Interviewer: The target is a lipoyl-binding domain-containing protein from Bacillota, possibly just one domain of it.

Target sequence: MSFVRFSIRPLLRRYGRKEISKMKTEVKVPLFAEGATKIKINQWLFEVGDKVKAGENLVEATTDKISIHIEAPTSGVLVKKLVEEDDTVLIDQVIAIIADEKED

Starting nanobody sequence: QVQLQESGGGLVQAGGSLKLSCTASGLTFSRYILGWFRQIARKKREFVASINGRGGTTNYLDSVKGRFIISRDDAKNTLYLQMNSLKPEDTAVYYCAAAPRGRRDLTEENVKYWGQGTQVTVSS

Predicted structure:
């Protein structure tokens, strides 16, 4: 009987499959009210590198002089801001990227 | 680079008062929820008080309500805790804490920056 039949699976194969599944989520400007399409960014409420939970407020913004919040759509780490304070943004515009931290 | 530094701790008789201060370098307090935690010897660190940026909404541990007053002066980048009617059970190391303004509340898990702590000792 040959020892070759009880081979050890290559460790490299496991690494390659698991490392490519990291997820990133785009944060988009939602529709706050019918006809309210002009939104100004007032203040970021987190910084790049901060952990956030789904539902926490990422940004304070203004539409038609009403203060509103744009919430984190998912939990993770804020890895990128795509707009600055005082910028005007549009509905569906991507303003931030949240990365999944579950791979750690 | 970011540093929070407490001052104003010390020894005081029961019924007395102390005012703690916390100053910051490398960080602008107006962008943070600020608060105080304390660690009583051999116990977990517990929440004492918090103050939000805009509007100055405050929250207090039930056992200190009416005795402790949290305040902030963002122009001086300084946080305060006025402690009145002190009791021996208030003896602890008091910590300044800052968390991102987007947090719903201030908890030990969501604090981003901690101070080094200042000892408050209340003798009977």
């Amino acid at each position: 009987m040959s020892f070759v039949r009880f081979s050890i699976r290559p460790l490299l194969r496991r690494y390659g499959r698991k490392e490519i599944s990291k997820m990133k989520t785009e944060v988009k400007v939602p529709l706050f009210a019918e006809g309210a399409t002009k939104i100004k960014i007032n203040q970021w409420l987190f910084e790049v590198g901060d952990k956030v939970k789904a539902g926490e407020n990422l940004v304070e913004a203004t539409t038609d002089k009403i203060s509103i919040h744009i919430e984190a759509p998912t939990s993770g780490v804020l890895v990128k801001k795509l707009v600055e304070e005082d910028d005007t943004v549009l509905i569906d515009q991507v303003i931030a990227i949240i990365a999944d931290e579950k791979e750690d | 680079q970011v540093q929070l530094q407490e001052s104003g701790g010390g020894l005081v008789q029961a019924g007395g008062s102390l005012k703690l201060s916390c100053t910051a370098s490398g960080l602008t307090f107006s962008r943070y929820i600020l608060g105080w935690f304390r660690q009583i010897a051999r116990k977990k660190r517990e929440f004492v008080a918090s103050i939000n940026g805009r509007g100055g909404t405050t929250n207090y541990l039930d056992s200190v309500k009416g005795r402790f007053i949290i305040s902030r002066d963002d122009a001086k980048n300084t946080l305060y805790l006025q402690m009145n009617s002190l009791k021996p059970e208030d003896t602890a190391v008091y910590y300044c804490a800052a968390a991102p303004r987007g947090r719903r509340d201030l908890t030990e898990e969501n604090v981003k920056y901690w101070g080094q702590g200042t000892q408050v000792t209340v003798s009977s």

Designer: All structures here are predicted, and every binding outcome is computed from them rather than measured.

Interviewer: Numbering each chain sequentially, what comes of A to L at position 99, R to K at position 104 and D to E at position 105, all in CDR3?

Designer: This variant is predicted to improve binding and becomes the reference. Binder R104 hydrogen-bonds to the backbone of target G55. K104 keeps that bond, rests against G55 and E56, and gains a backbone hydrogen bond to E56 and a salt bridge with target E71. Binder E105 only grazes target K53 and E56, and position 99 has no lasting contact either way. The lysine plausibly helps, but the replacements share the credit.

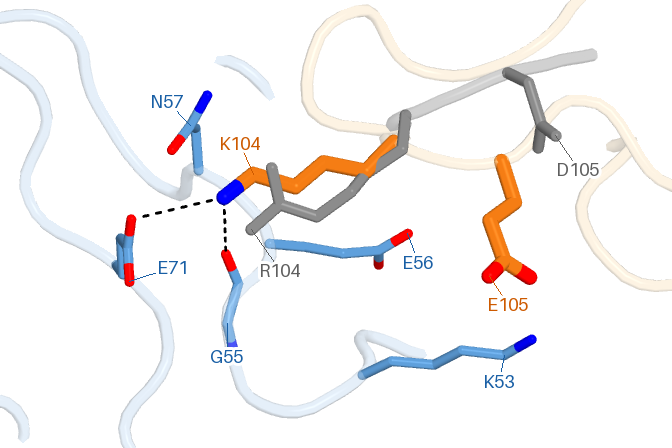
R to K at position 104 and D to E at position 105 near target K53, G55, E56 and E71, with old side chains gray, new ones orange and target residues blue. Only one of the repeated predictions is pictured each time, with dashes for its possible hydrogen bonds; only those that persist from model to model count as bonds in the text.

Interviewer: What about R to D at position 31, R to A at position 101 and K to P at position 104?

Designer: Predicted binding is much weaker. In the reference, CDR1's R31 lies against target Q43 and pairs with E85, while binder R101 hydrogen-bonds to Q43 and holds L45 through backbone and packing contacts. The variant has no reliable placement on the target. Removing these positive charges, K104's included, probably suits the acidic surface poorly.

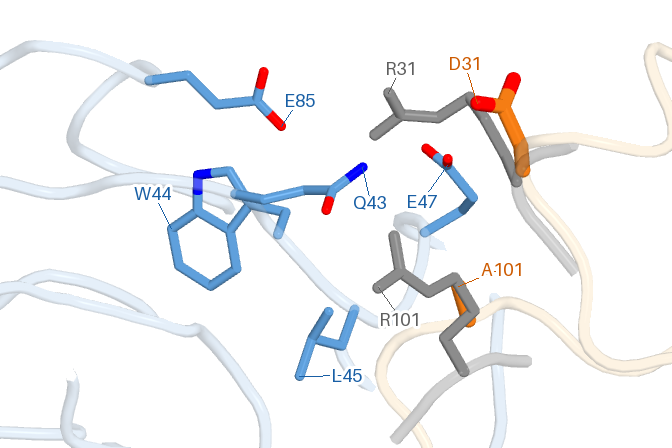
R to D at position 31 and R to A at position 101, overlaid on the reference pose near target Q43, L45 and E85.

Interviewer: And G to S at position 55, in the binder's CDR2?

Designer: The modelled interaction gets far weaker, and no trustworthy pose emerges. This glycine has no steady hold on the target, so contacts don't explain the result.

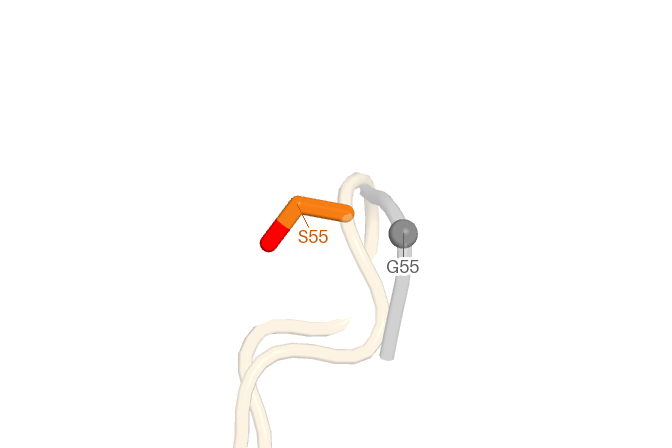
G to S at binder position 55, overlaid on the reference pose, with no target residue close enough to draw.

Interviewer: What does K to R at position 104 do?

Designer: It gives a much poorer predicted binder, with no dependable pose. Arginine keeps the charge, but its broader tip may fit less well where lysine meets target G55, E56 and E71. Still, the starting design docks with R104, so this preference may depend on having L99 and E105 in the loop.

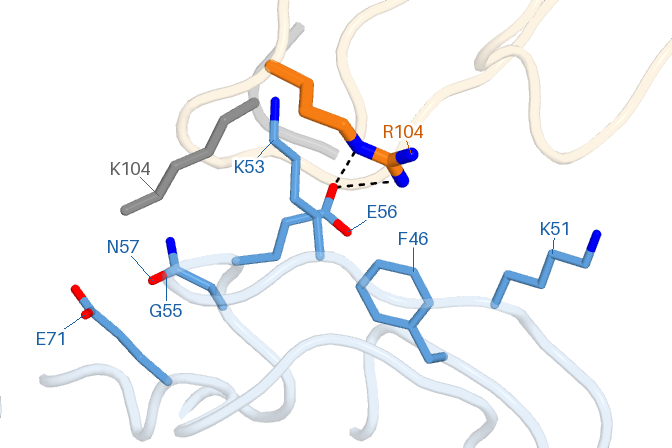
K to R at position 104, near target G55, E56 and E71.

Interviewer: How about P to H at position 100, R to P at position 103 and N to H at position 110?

Designer: Together they are predicted to impair binding severely. Binder P100 and R103 both lean on target F46, and R103 also bonds to the K51 backbone and pairs with E56. Binder N110 hydrogen-bonds to target K53. The variant's placement is uncertain. Proline cannot supply arginine's charge or hydrogen bonds, a possible cause, though either histidine could contribute.

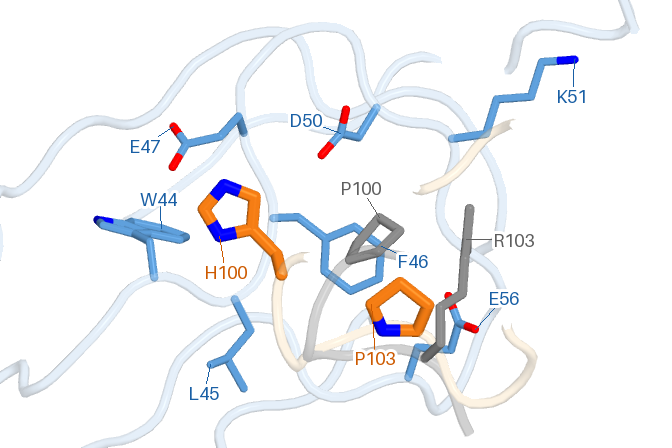
P to H at position 100 and R to P at position 103, near target F46, K51 and E56.

Interviewer: Suppose R to P at position 103 comes with R to L at position 101 and N to G at position 110?

Designer: That is expected to be a far weaker binder, and it finds no convincing pose. Leucine might still touch target L45, but its side chain cannot hydrogen-bond to Q43 as R101's does, and glycine has no side chain to reach K53. With P103 also present, the blame cannot be divided.

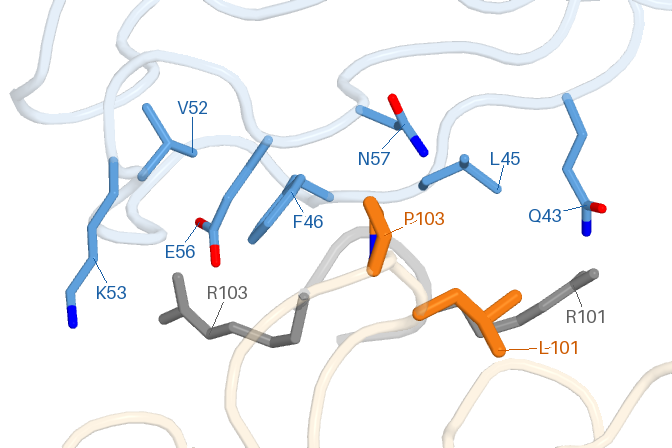
R to L at position 101 and R to P at position 103, overlaid on the reference pose near target Q43, L45, F46 and E56.

Interviewer: What happens with L to I at position 106?

Designer: Predicted binding is stronger, and this variant becomes the reference, retaining L99, K104 and E105. Neither side chain makes lasting contact with the target. Isoleucine branches closer to the backbone and might steady CDR3, but that is conjecture.

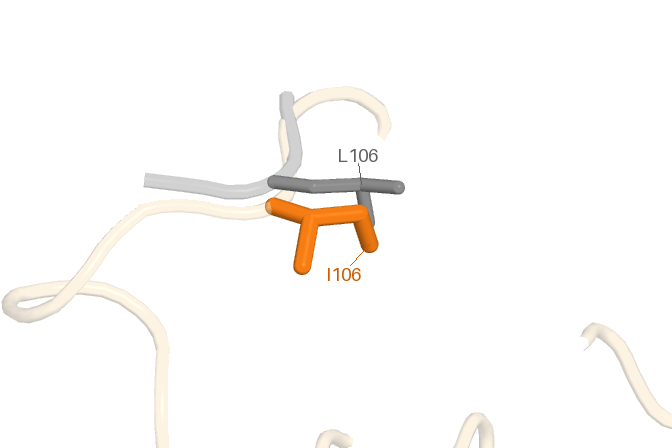
L to I at position 106, with no target residue close enough to draw.

Interviewer: And F to L at position 29, in CDR1?

Designer: Predicted binding is essentially unchanged, so the reference keeps F29. Neither residue engages the target consistently, and a smaller hydrophobic side chain seems tolerated.

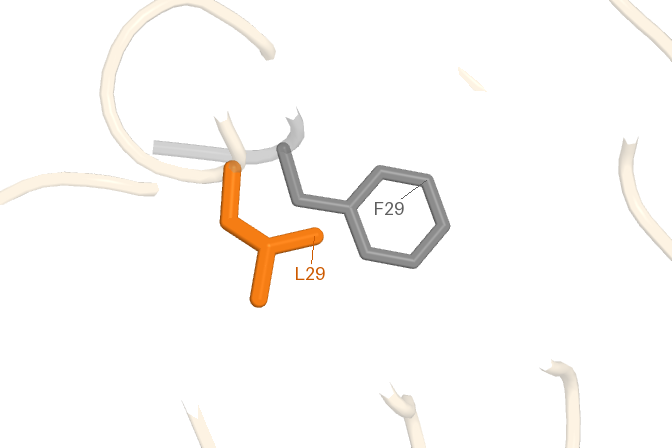
F to L at position 29, with no target residue near enough to show.

Interviewer: What about N to D at position 52, in CDR2?

Designer: The modelled interaction stays about level, and the replacement is not kept. It adds a negative charge, but at a position with no steady target contact before or after, which may be why it matters so little.

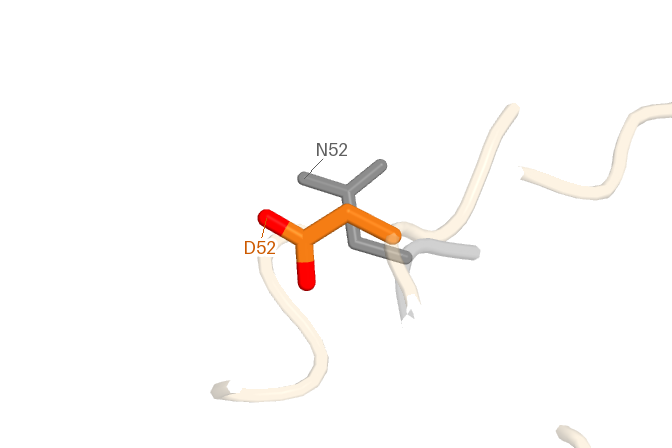
N to D at binder position 52, with no target residue in drawing range.

Interviewer: How does the design fare with R to N at position 31, G to T at position 102 and K to R at position 112?

Designer: It is a far poorer predicted binder, without a credible pose. Asparagine cannot reproduce R31's salt bridge to target E85. Binder G102 makes backbone hydrogen bonds with target L45 and N57, which threonine might distort. Binder K112 sits against target D50 in a salt bridge, and arginine at least preserves that charge. No single replacement is isolated.

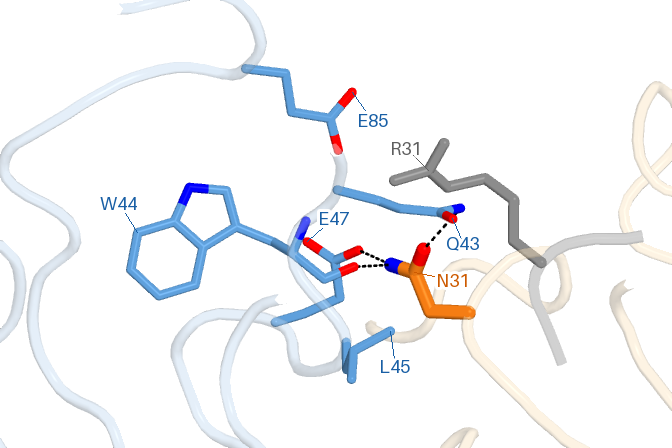
R to N at position 31, near target Q43 and E85.

Interviewer: What about G to Q at position 102 alone?

Designer: That is enough to make predicted binding much weaker and the docking unreliable. Glycine's bonds to target L45 and N57 use only its backbone, so I infer that a side chain either crowds this spot or disfavors the backbone shape those bonds need.

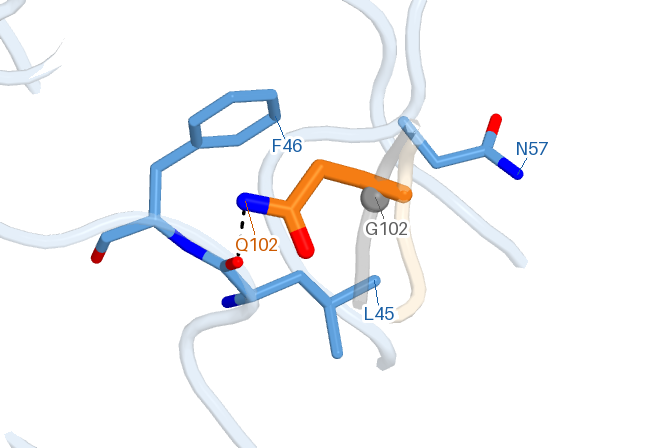
G to Q at position 102, near target L45, F46 and N57.

Interviewer: And R to L at position 31, G to D at position 102 and N to D at position 110?

Designer: The modelled interaction gets much weaker, with no well-supported pose. Aspartate at 110 could in principle pair with target K53, as asparagine hydrogen-bonds to it. But the variant also gives up the charge facing E85 and the glycine beside L45 and N57, so its effect cannot be read separately.

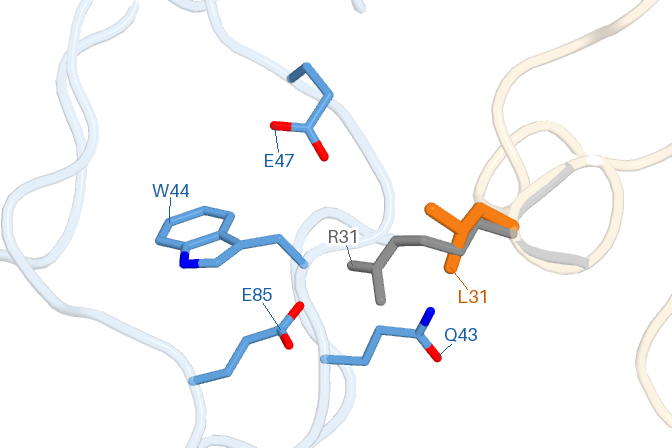
R to L at position 31, overlaid on the reference pose near target Q43 and E85.

Interviewer: What follows from G to T at position 102, K to T at position 104 and K to R at position 112?

Designer: These are predicted to impair binding greatly, and the placement is again doubtful. Threonine at 104 is short and neutral, unable to make lysine's salt bridge to target E71. Since the glycine is replaced too, this says little about whether R112 could serve target D50.

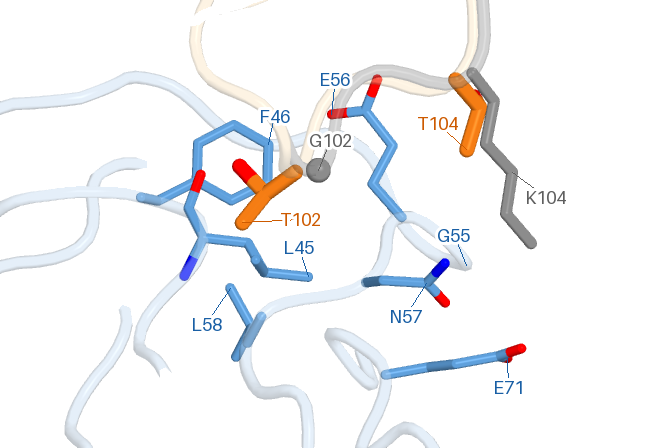
G to T at position 102 and K to T at position 104, overlaid on the reference pose near target L45, E56, N57 and E71.

Interviewer: What does G to S at binder position 55 do now that the reference carries I106?

Designer: Predicted binding hardly changes, and the glycine stays. Neither residue holds the target. The same replacement caused a large drop alongside L106, so either the background matters or the earlier prediction is fragile. Contacts cannot settle which.

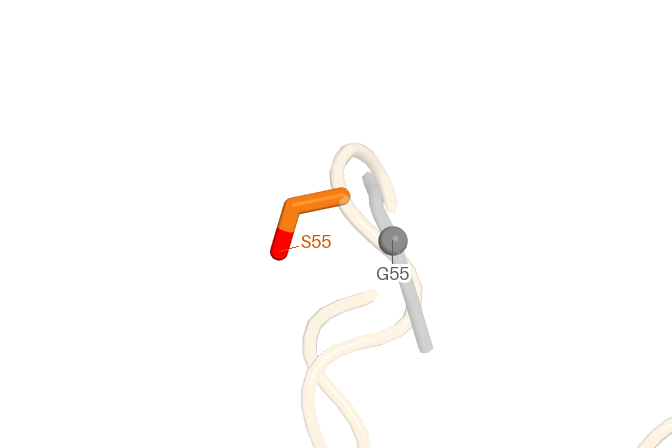
G to S at binder position 55, with no target residue near enough to appear.

Interviewer: How about R to D at position 31, K to V at position 104 and E to S at position 109?

Designer: The variant is expected to be a much weaker binder and has no secure pose. Each replacement removes a salt-bridge partner: binder R31 for target E85, K104 for E71, and E109 for K53. D31 may also repel E85. Lost charge pairing is a reasonable collective explanation.

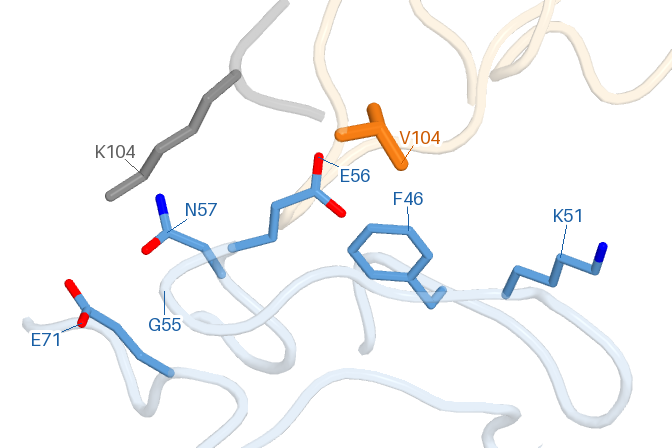
K to V at position 104, overlaid on the reference pose near target G55, E56 and E71.

Interviewer: And G to N at position 102?

Designer: Predicted binding is far weaker, with no reliable docking. Asparagine is shorter than glutamine and often adopts backbone shapes typical of glycine, yet it fares similarly. That suggests there is little room beside target L45 and N57.

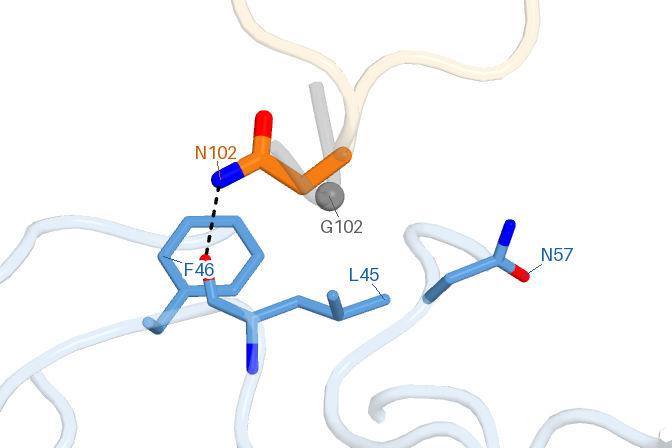
G to N at position 102, near target L45, F46 and N57.

Interviewer: What about R to L at position 31, P to V at position 100 and E to Q at position 109?

Designer: This is a much poorer predicted binder. Valine rests on target F46 as proline does, but L31 loses hold of Q43 and E85, and Q109 no longer engages K53. The binder's G102 bond to target N57 and N110 bond to K53 also disappear, although neither residue is replaced. That suggests CDR3 shifts, and that preserving the F46 contact is not enough.

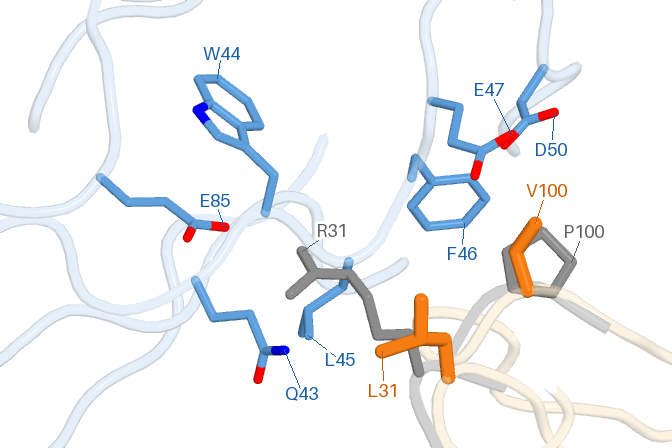
P to V at position 100 and R to L at position 31, near target Q43, F46 and E85.

Interviewer: Which design comes out best overall?

Designer: The reference carrying L99, K104, E105 and I106. It is expected to be a far stronger binder than the start, and its interface is predicted with confidence.

Final sequence: QVQLQESGGGLVQAGGSLKLSCTASGLTFSRYILGWFRQIARKKREFVASINGRGGTTNYLDSVKGRFIISRDDAKNTLYLQMNSLKPEDTAVYYCAALPRGRKEITEENVKYWGQGTQVTVSS

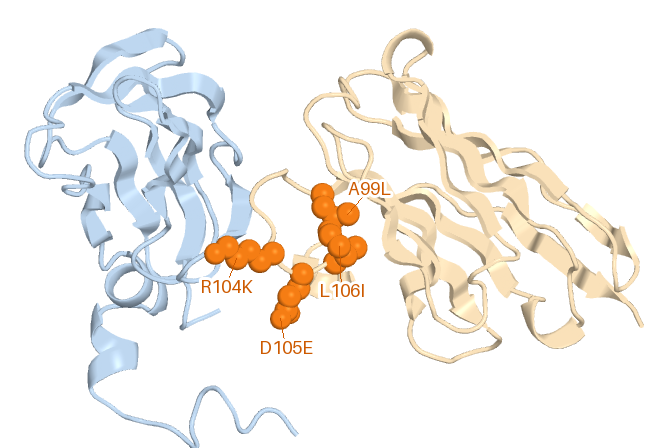
The whole final complex, with the target pale blue, the binder pale orange and side chains that differ from the start as orange spheres.

Interviewer: So what does this target want from a binder?

Designer: The predictions favor a CDR3 that brings positive side chains to acidic residues and lays its backbone against target L45 and N57. The clearest preferences, backed by single replacements, are glycine at binder position 102 and, in this loop, lysine over arginine at 104, facing target E71. Isoleucine at 106 is also favored, apparently indirectly.

The other contact positions change only in combinations, so their individual importance is less certain. The favored pattern has binder R31 pairing with target E85, R101 bonding to Q43 and L45, R103 pairing with E56, and K112 with D50. Binder P100 and R103 cover target F46, while acidic E109 and polar N110 meet K53. The predictions argue against adding a side chain at 102, putting proline at 103 or 104, or stripping several charged partners at once.